Engineering a minibinder against a Streptomyces anti-sigma factor antagonist

The starting design was a helical minibinder of 83 residues that laid its first helix across a largely helical face of its target, an anti-sigma factor antagonist from Streptomyces.

Target sequence: MSDEPQLAVEHVGDTGTVVAVTGEIDYHSSPVLRTGVGELIAEGHHHLVLDMSGVSFCDSSGLSTLVGLWHRARAAGGSLTLAAVSDRLARLLRMTGLDQILVVDAGTEEALARLRGGGGGGGGSGGGSDI

Starting binder sequence: DEDEDEDDDEEEKKKYIIFALKVLLLLLRDEGFDKEDVKKILQNVAKNSPDPDVVKAAQEAINNRDDDLEEDIKKLIKLVLDQ

Backbone model:
């Protein structure tokens, strides 16, 4: 059996939508993530938290897909946050400079708390709409 | 200075620079990012490169107003691969 990525979606009241991602995000599997999360954005779920705790690998195709989804969420007036990224992925984000674009929280509860605390222009929202 | 450990750090940094440049190409080609968004990420590449020629080429691409940024990024990838 191939290890395709799995997406488990949980809508948390009016606060946001948590998408638990399990598996590898690479050239072959990024379309699953792009389609699944993209459909949530198109359906009106504009505040997304990607739980990355189950993600074992992410290459340049995967990172490009994450940035594209972040961009789409911001264009819809929402947000996209990564939660519980591995040490390796955190290092990759830092070394590529993508940590200046993608918001990363230690866990889904911290990401949801950020959304509940009101994203009234604070945090990373000021820079997100133009890149 | 007698510290030679920077050669290992430089090799690892080259791998991340190539990785970042590949992401930038995909953002321009596949995700529809504009040049200004990509230039912000290129600033980080310039900061992290151990090769002065790569740093200079990245800064020139960042400062170029009407150039083909995709071609500049391809040139940067070639420069990093050659060293």
């Amino acid at each position: 059996m191939s290890d395709e990525p799995q997406l488990a979606v949980e809508h948390v009241g009016d606060t946001g939508t948590v998408v638990a991602v399990t598996g590898e995000i690479d050239y072959h599997s990024s379309p699953v993530l792009r389609t699944g999360v993209g459909e949530l954005i198109a359906e009106g779920h504009h505040h997304l938290v990607l739980d990355m705790s189950g993600v074992s690998f992410c290459d340049s195709s995967g990172l490009s897909t994450l940035v594209g989804l972040w961009h789409r969420a911001r264009a819809a007036g929402g947000s996209l946050t990564l939660a519980a990224v591995s040490d390796r992925l955190a290092r990759l984000l830092r070394m590529t400079g993508l940590d200046q674009i993608l918001v990363v929280d230690a866990g889904t509860e911290e990401a949801l708390a950020r959304l509940r605390g009101g994203g009234g222009g604070g945090g990373g929202s000021g820079g997100g709409s133009d890149i | 200075d007698e510290d030679e450990d920077e050669d290992d750090d430089e090799e690892e940094k080259k791998k991340y620079i190539i990785f970042a440049l590949k992401v930038l190409l995909l953002l321009l080609r596949d995700e529809g990012f504009d040049k200004e968004d990509v230039k912000k990420i290129l600033q980080n590449v310039a900061k992290n490169s151990p090769d002065p020629d790569v740093v200079k080429a990245a800064q020139e691409a960042i400062n170029n107003r009407d150039d083909d940024l995709e071609e500049d990024i391809k040139k940067l990838i070639k420069l990093v691969l050659d060293q």

Along that helix, binder K13, Y16 and A20 covered target L92, M95 and T96, while binder F19, V23, L26 and L27 followed the target from D59 to V67. Binder E31 formed a salt bridge with target R34. Beyond the helix, binder F33 lay against target V67, G68 and H71, and binder I41 met target I101. All structures and binding outcomes described here were predicted, not measured. Each step modified the best design so far, called the parent sequence.

Step 1. The replacement D34P altered a binder loop residue that had no steady target contact. It was computed to be favorable and entered the parent sequence. The proline rested on target H71, and binder L26 gained contact with target S60. Proline restricts the backbone, so it may also have steadied the loop.

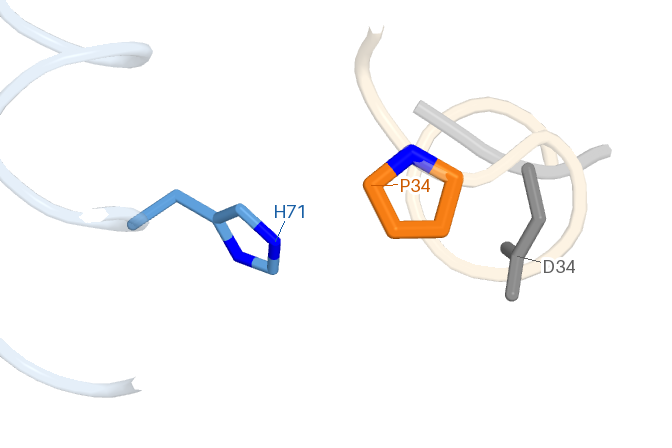
D34P beside target H71, with the old side chain gray, the new one orange and the target residue blue. Each close-up shows one of several predicted models, with close polar atoms joined by dashes; the text goes by what most predictions agree on, which may be fewer bonds.

Step 2. K75R exchanged one basic residue for another in the fourth helix, where the lysine had not engaged the target. Predicted binding was essentially unchanged, and the parent sequence stayed. The arginine found no partner either.

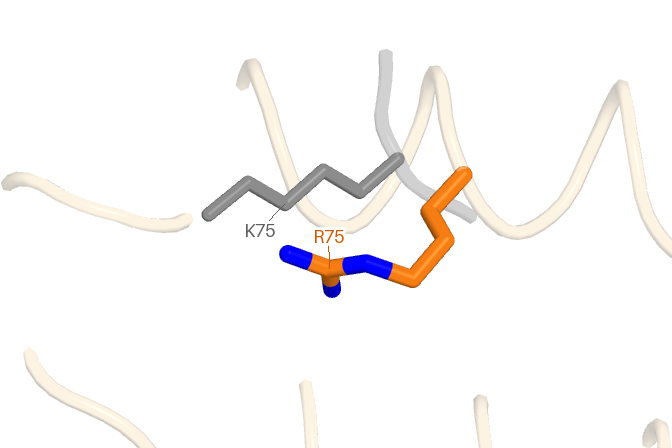
K75R, with no target residue near enough to draw.

Step 3. E31D shortened the acid that paired with target R34 and touched G68. The variant came out level in the prediction and was not kept. The aspartate held neither contact and binder L26 left target S60, but the backbone of binder G32 hydrogen-bonded to target H71, perhaps compensating.

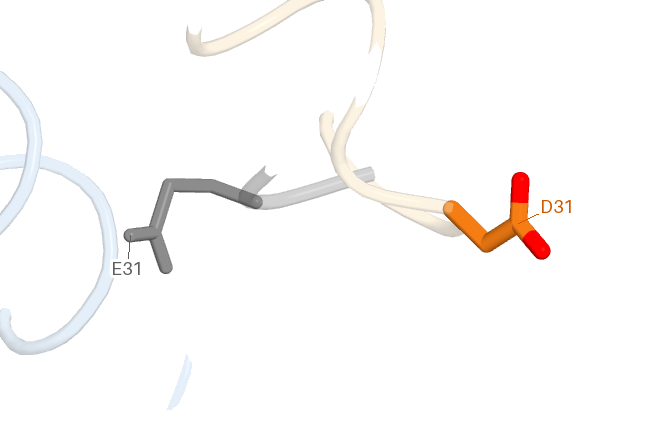
E31D, with the old binder laid onto the new pose.

Step 4. Y16D/L27T/D37N changed three binder sites. Y16 had hydrogen-bonded to target R91 and covered L92 and M95, L27 had met target S64 and V67, and D37 had grazed target H71. The variant was predicted to bind more weakly and was dropped. D16 formed a salt bridge with target R91 and N37 bonded to the backbone of target G97, but the pose shifted and contacts with target R34, S64, L92 and L98 were lost. The new polar bonds apparently could not repay the lost packing.

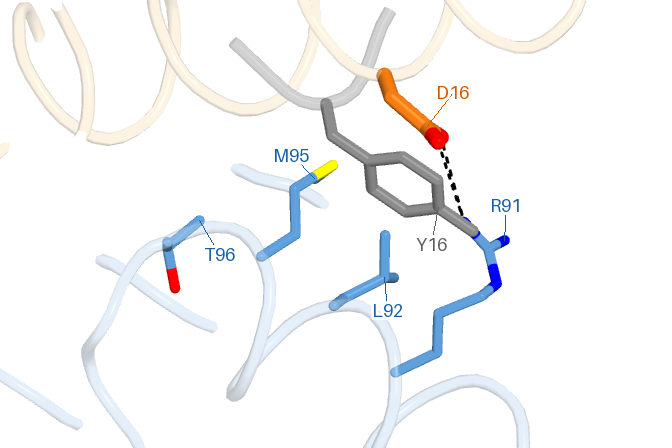
Y16D among target R91, L92, M95 and T96.

Step 5. In F19Y/L27K/F33M, binder F19 had touched target D59, S60, L63 and L92, L27 had met target S64 and V67, and F33 had spanned target V67, G68, W70 and H71. The combination came out behind in the prediction and was set aside. Y19 lost target L63, K27 lost target V67, and M33 made only glancing contacts. Added polarity probably suited these nonpolar patches poorly, though no single replacement could be blamed.

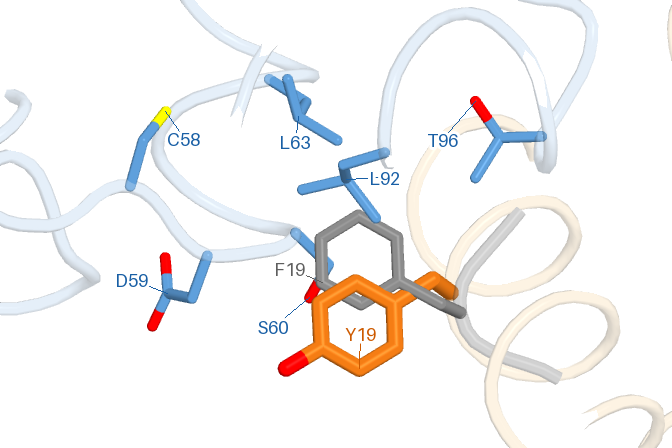
F19Y near target D59, S60, L63 and L92.

Step 6. L26M replaced a leucine lying on target S60, S61 and S64. Expected affinity hardly moved, and leucine was retained. Methionine reached the same serines, suggesting that either side chain could cover them.

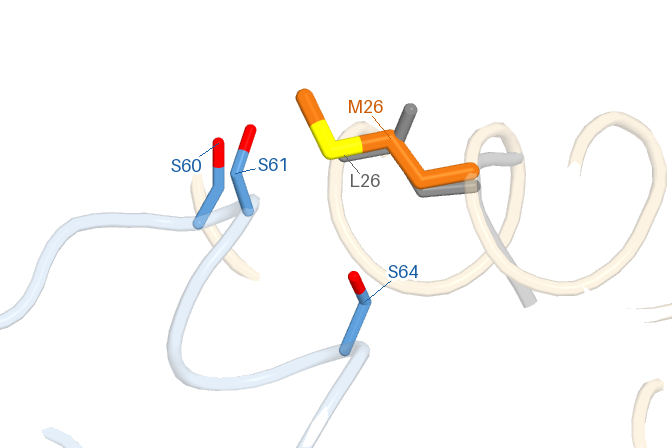
L26M against target S60, S61 and S64.

Step 7. F33L removed the loop's aromatic ring from target V67, G68, W70 and H71. The variant was predicted to bind more tightly and became the parent sequence. Leucine kept only target H71, but binder D37 now hydrogen-bonded to that histidine and binder E31 reached target S64, although binder V23 lost target L98. A smaller hydrophobic residue may have let its neighbors settle closer.

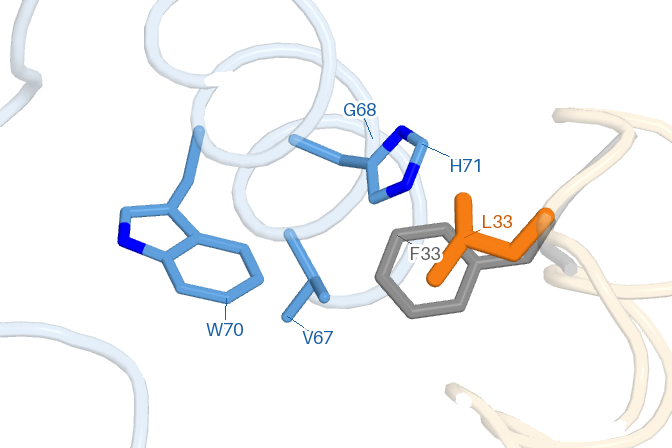
F33L beside target V67, G68, W70 and H71.

Step 8. L27A/E31D/N44H altered the leucine on target S64 and V67, the glutamate on target R34, S64 and G68, and a second-helix asparagine on target Q100. The set was expected to enhance affinity and was carried forward. A27 still touched target V67 and made a backbone hydrogen bond to target S64, while D31 kept the salt bridge. H44 bonded to the backbone of target M95 and lay against T96 and G97. Binder F19, V23 and L33 also gained contacts, suggesting a closer fit, although the contributions were not separated.

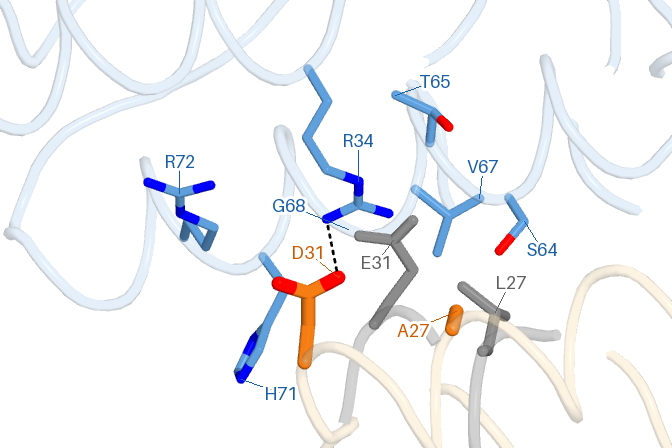
E31D and L27A near target R34, S64, V67 and G68.

Step 9. In L26M/D31V/I41V/E71P, binder L26 had touched target S64, D31 had engaged target R34 and G68, and I41 had rested on target G97, L98 and I101. Binder E71, in the fourth helix, had no steady partner. The result was a better predicted binder and became the parent sequence. M26 spanned target S60, S61 and S64, and V31 traded the salt bridge for packing against target G68, H71 and R72. V41 preserved its predecessor's contacts, and P71 made none. Broader packing may have helped, but the credit belonged to the set.

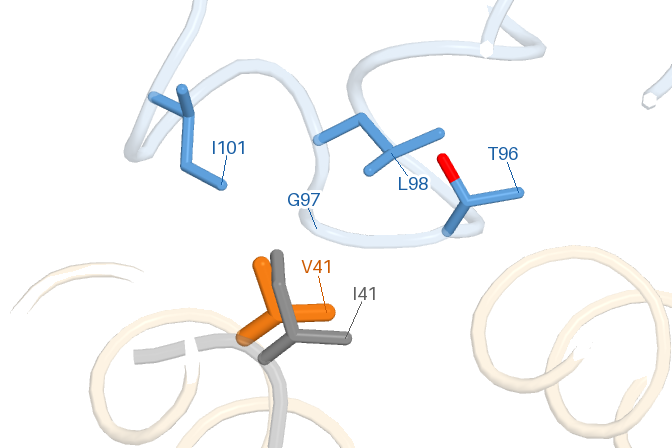
I41V beside target T96, G97, L98 and I101.

Step 10. Y16W enlarged the ring covering target L92, M95 and T96. It was computed to be unfavorable, so tyrosine stayed. Tryptophan touched the same residues, while binder V41 lost target L98. The extra bulk may have disturbed the seating, though the local contacts offered no explanation.

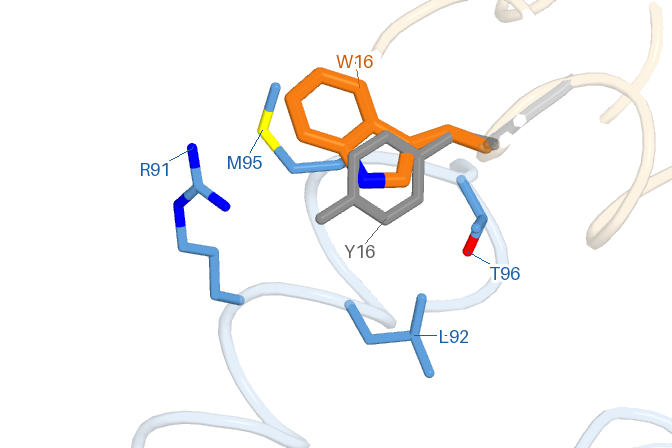
Y16W among target R91, L92, M95 and T96.

Step 11. E4P/D30E/V31D changed a loop residue without target contact, an aspartate paired with target R34, and the valine on target G68, H71 and R72. Predicted affinity was about the same, and the parent sequence stood. E30 only brushed target R34, but D31 took over the salt bridge, which may have offset the losses.

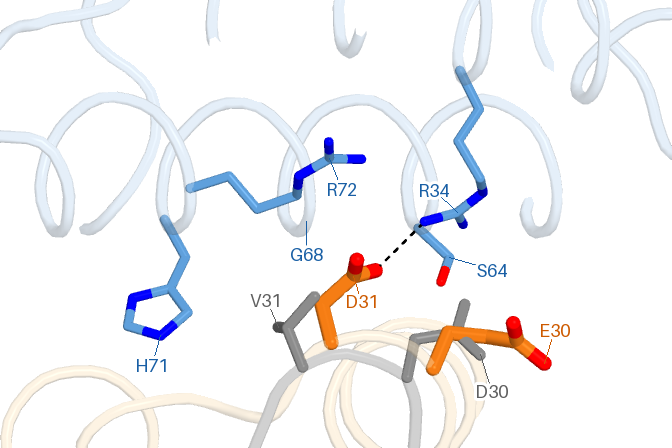
V31D and D30E near target R34, G68, H71 and R72.

Step 12. F19M replaced the ring lying on target D59, S60, L63, L92 and T96. The change was computed to be neutral and was not adopted. Methionine retained all but target D59, suggesting that hydrophobic bulk mattered more here than aromaticity.

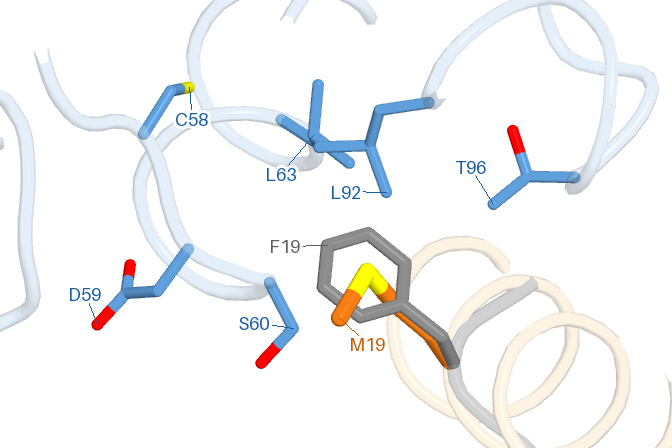
F19M among target D59, S60, L63, L92 and T96.

Step 13. L81K put a charge at a fourth-helix position outside the interface. The variant tied with the parent sequence in the prediction and was not kept. Like the leucine, the lysine made no lasting target contact.

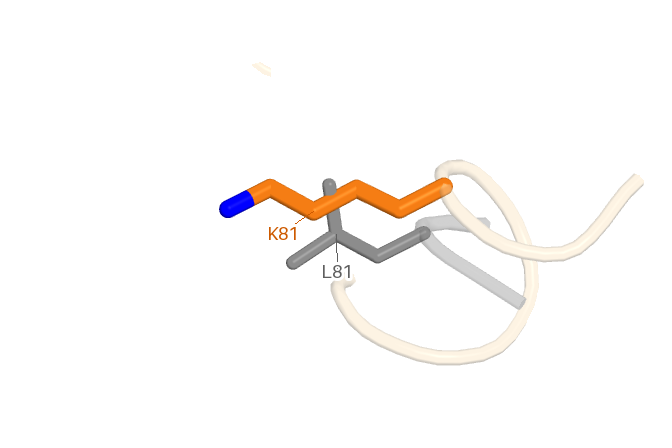
L81K, with no target residue close enough to show.

Step 14. L33R replaced the loop leucine resting on target V67 and H71. The variant was predicted to bind far more weakly and was discarded. Arginine held no steady contact, probably because its long, charged side chain was ill suited to a site built around target V67.

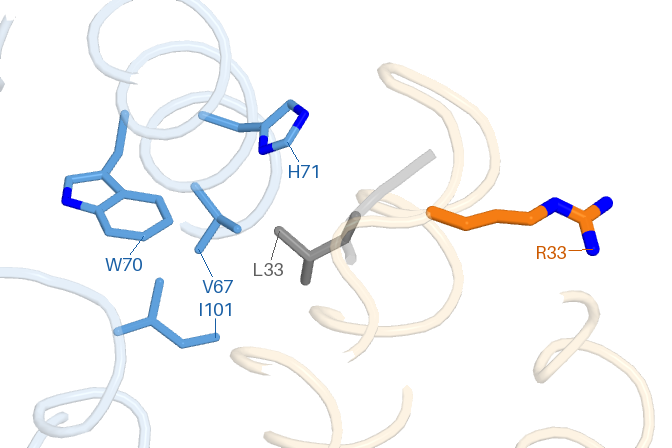
L33R beside target V67, W70, H71 and I101.

Step 15. D1N/L24F/L33R combined that loop replacement with changes at binder D1, which had no target partner, and binder L24, which grazed target I101. It came out far behind in the prediction and was rejected. The binder could not be placed reliably, so no contacts could be read, but L33R alone had been enough for a large predicted loss.

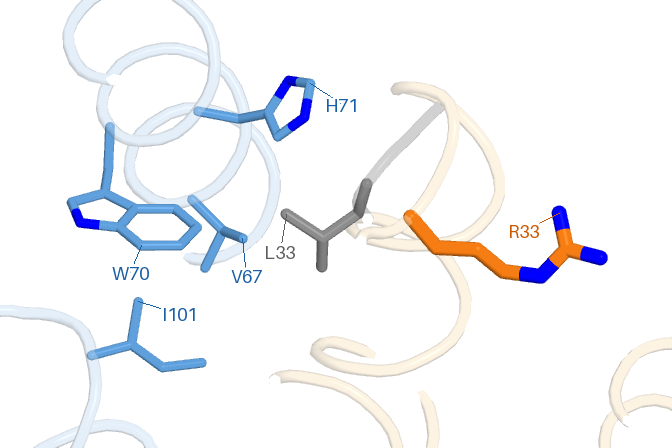
L33R in the triple variant, with target V67, W70, H71 and I101.

Step 16. F19I/A20Q/L24F/A27S reworked the first helix. Binder F19 had spanned the patch around target L63 and L92, A20 had touched target T96, L24 had skimmed target I101, and A27 had met target S64 and V67. The set was expected to reduce affinity greatly and was dropped. No dependable binding geometry emerged. Enlarging the alanines may have crowded the interface, but no cause was isolated.

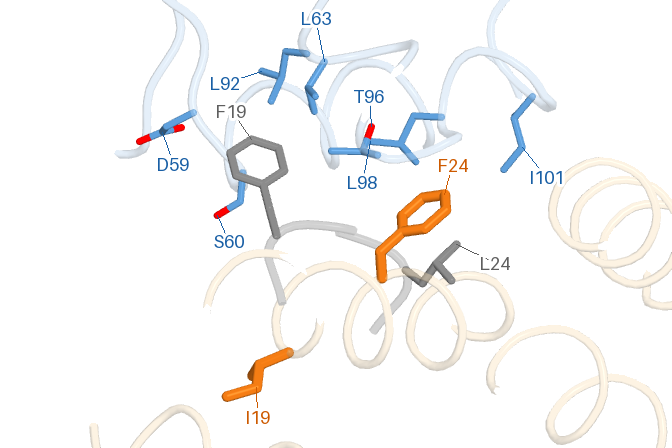
F19I and L24F laid onto the earlier pose, near target L63, L92, T96, L98 and I101.

Step 17. In A20V/V23M/M26R/P34L, binder A20 had faced target T96, V23 had sat among target S60, L63, S64 and L98, M26 had covered the target serines, and P34 had touched target H71. This was a much poorer predicted binder and was not retained. Its position on the target was uncertain, leaving added bulk, added charge and a looser loop as possible reasons.

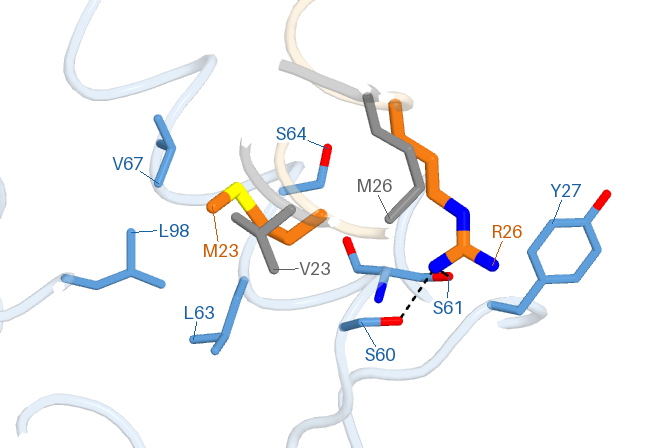
V23M and M26R near target S60, S61, L63, S64 and L98.

The best design was the parent sequence established in step 9, carrying L26M/L27A/E31V/F33L/D34P/I41V/N44H/E71P. It was predicted to bind far more tightly than the start, with a confidently modelled interface.

Final binder sequence: DEDEDEDDDEEEKKKYIIFALKVLLMALRDVGLPKEDVKKVLQHVAKNSPDPDVVKAAQEAINNRDDDLEPDIKKLIKLVLDQ

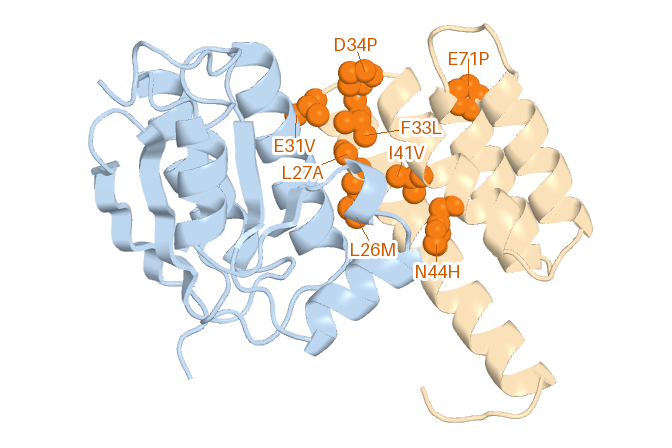
The final complex, with the target pale blue, the binder pale orange and side chains that differ from the start as orange spheres.

For this target, the predictions favored a mostly hydrophobic first-helix face: binder Y16 over target L92 and M95, phenylalanine or methionine at binder 19 against target L63, and methionine or leucine at binder 26 over the target serines. Compact binder residues A20, V23 and A27 completed the face, though none was varied alone. The binder loop did best with L33 and P34 against target H71, each supported by a single replacement. In the second helix, binder V41 covered target L98 and I101, and binder H44 hydrogen-bonded to the backbone of target M95 and G97. At the edges, binder E12 and D30 paired with target R91 and R34, respectively, while binder 31 accepted valine or an acid. The predictions disfavored tryptophan at binder 16 and, strongly, arginine at binder 33, along with combinations that brought polar or bulkier side chains into the center of the helix face.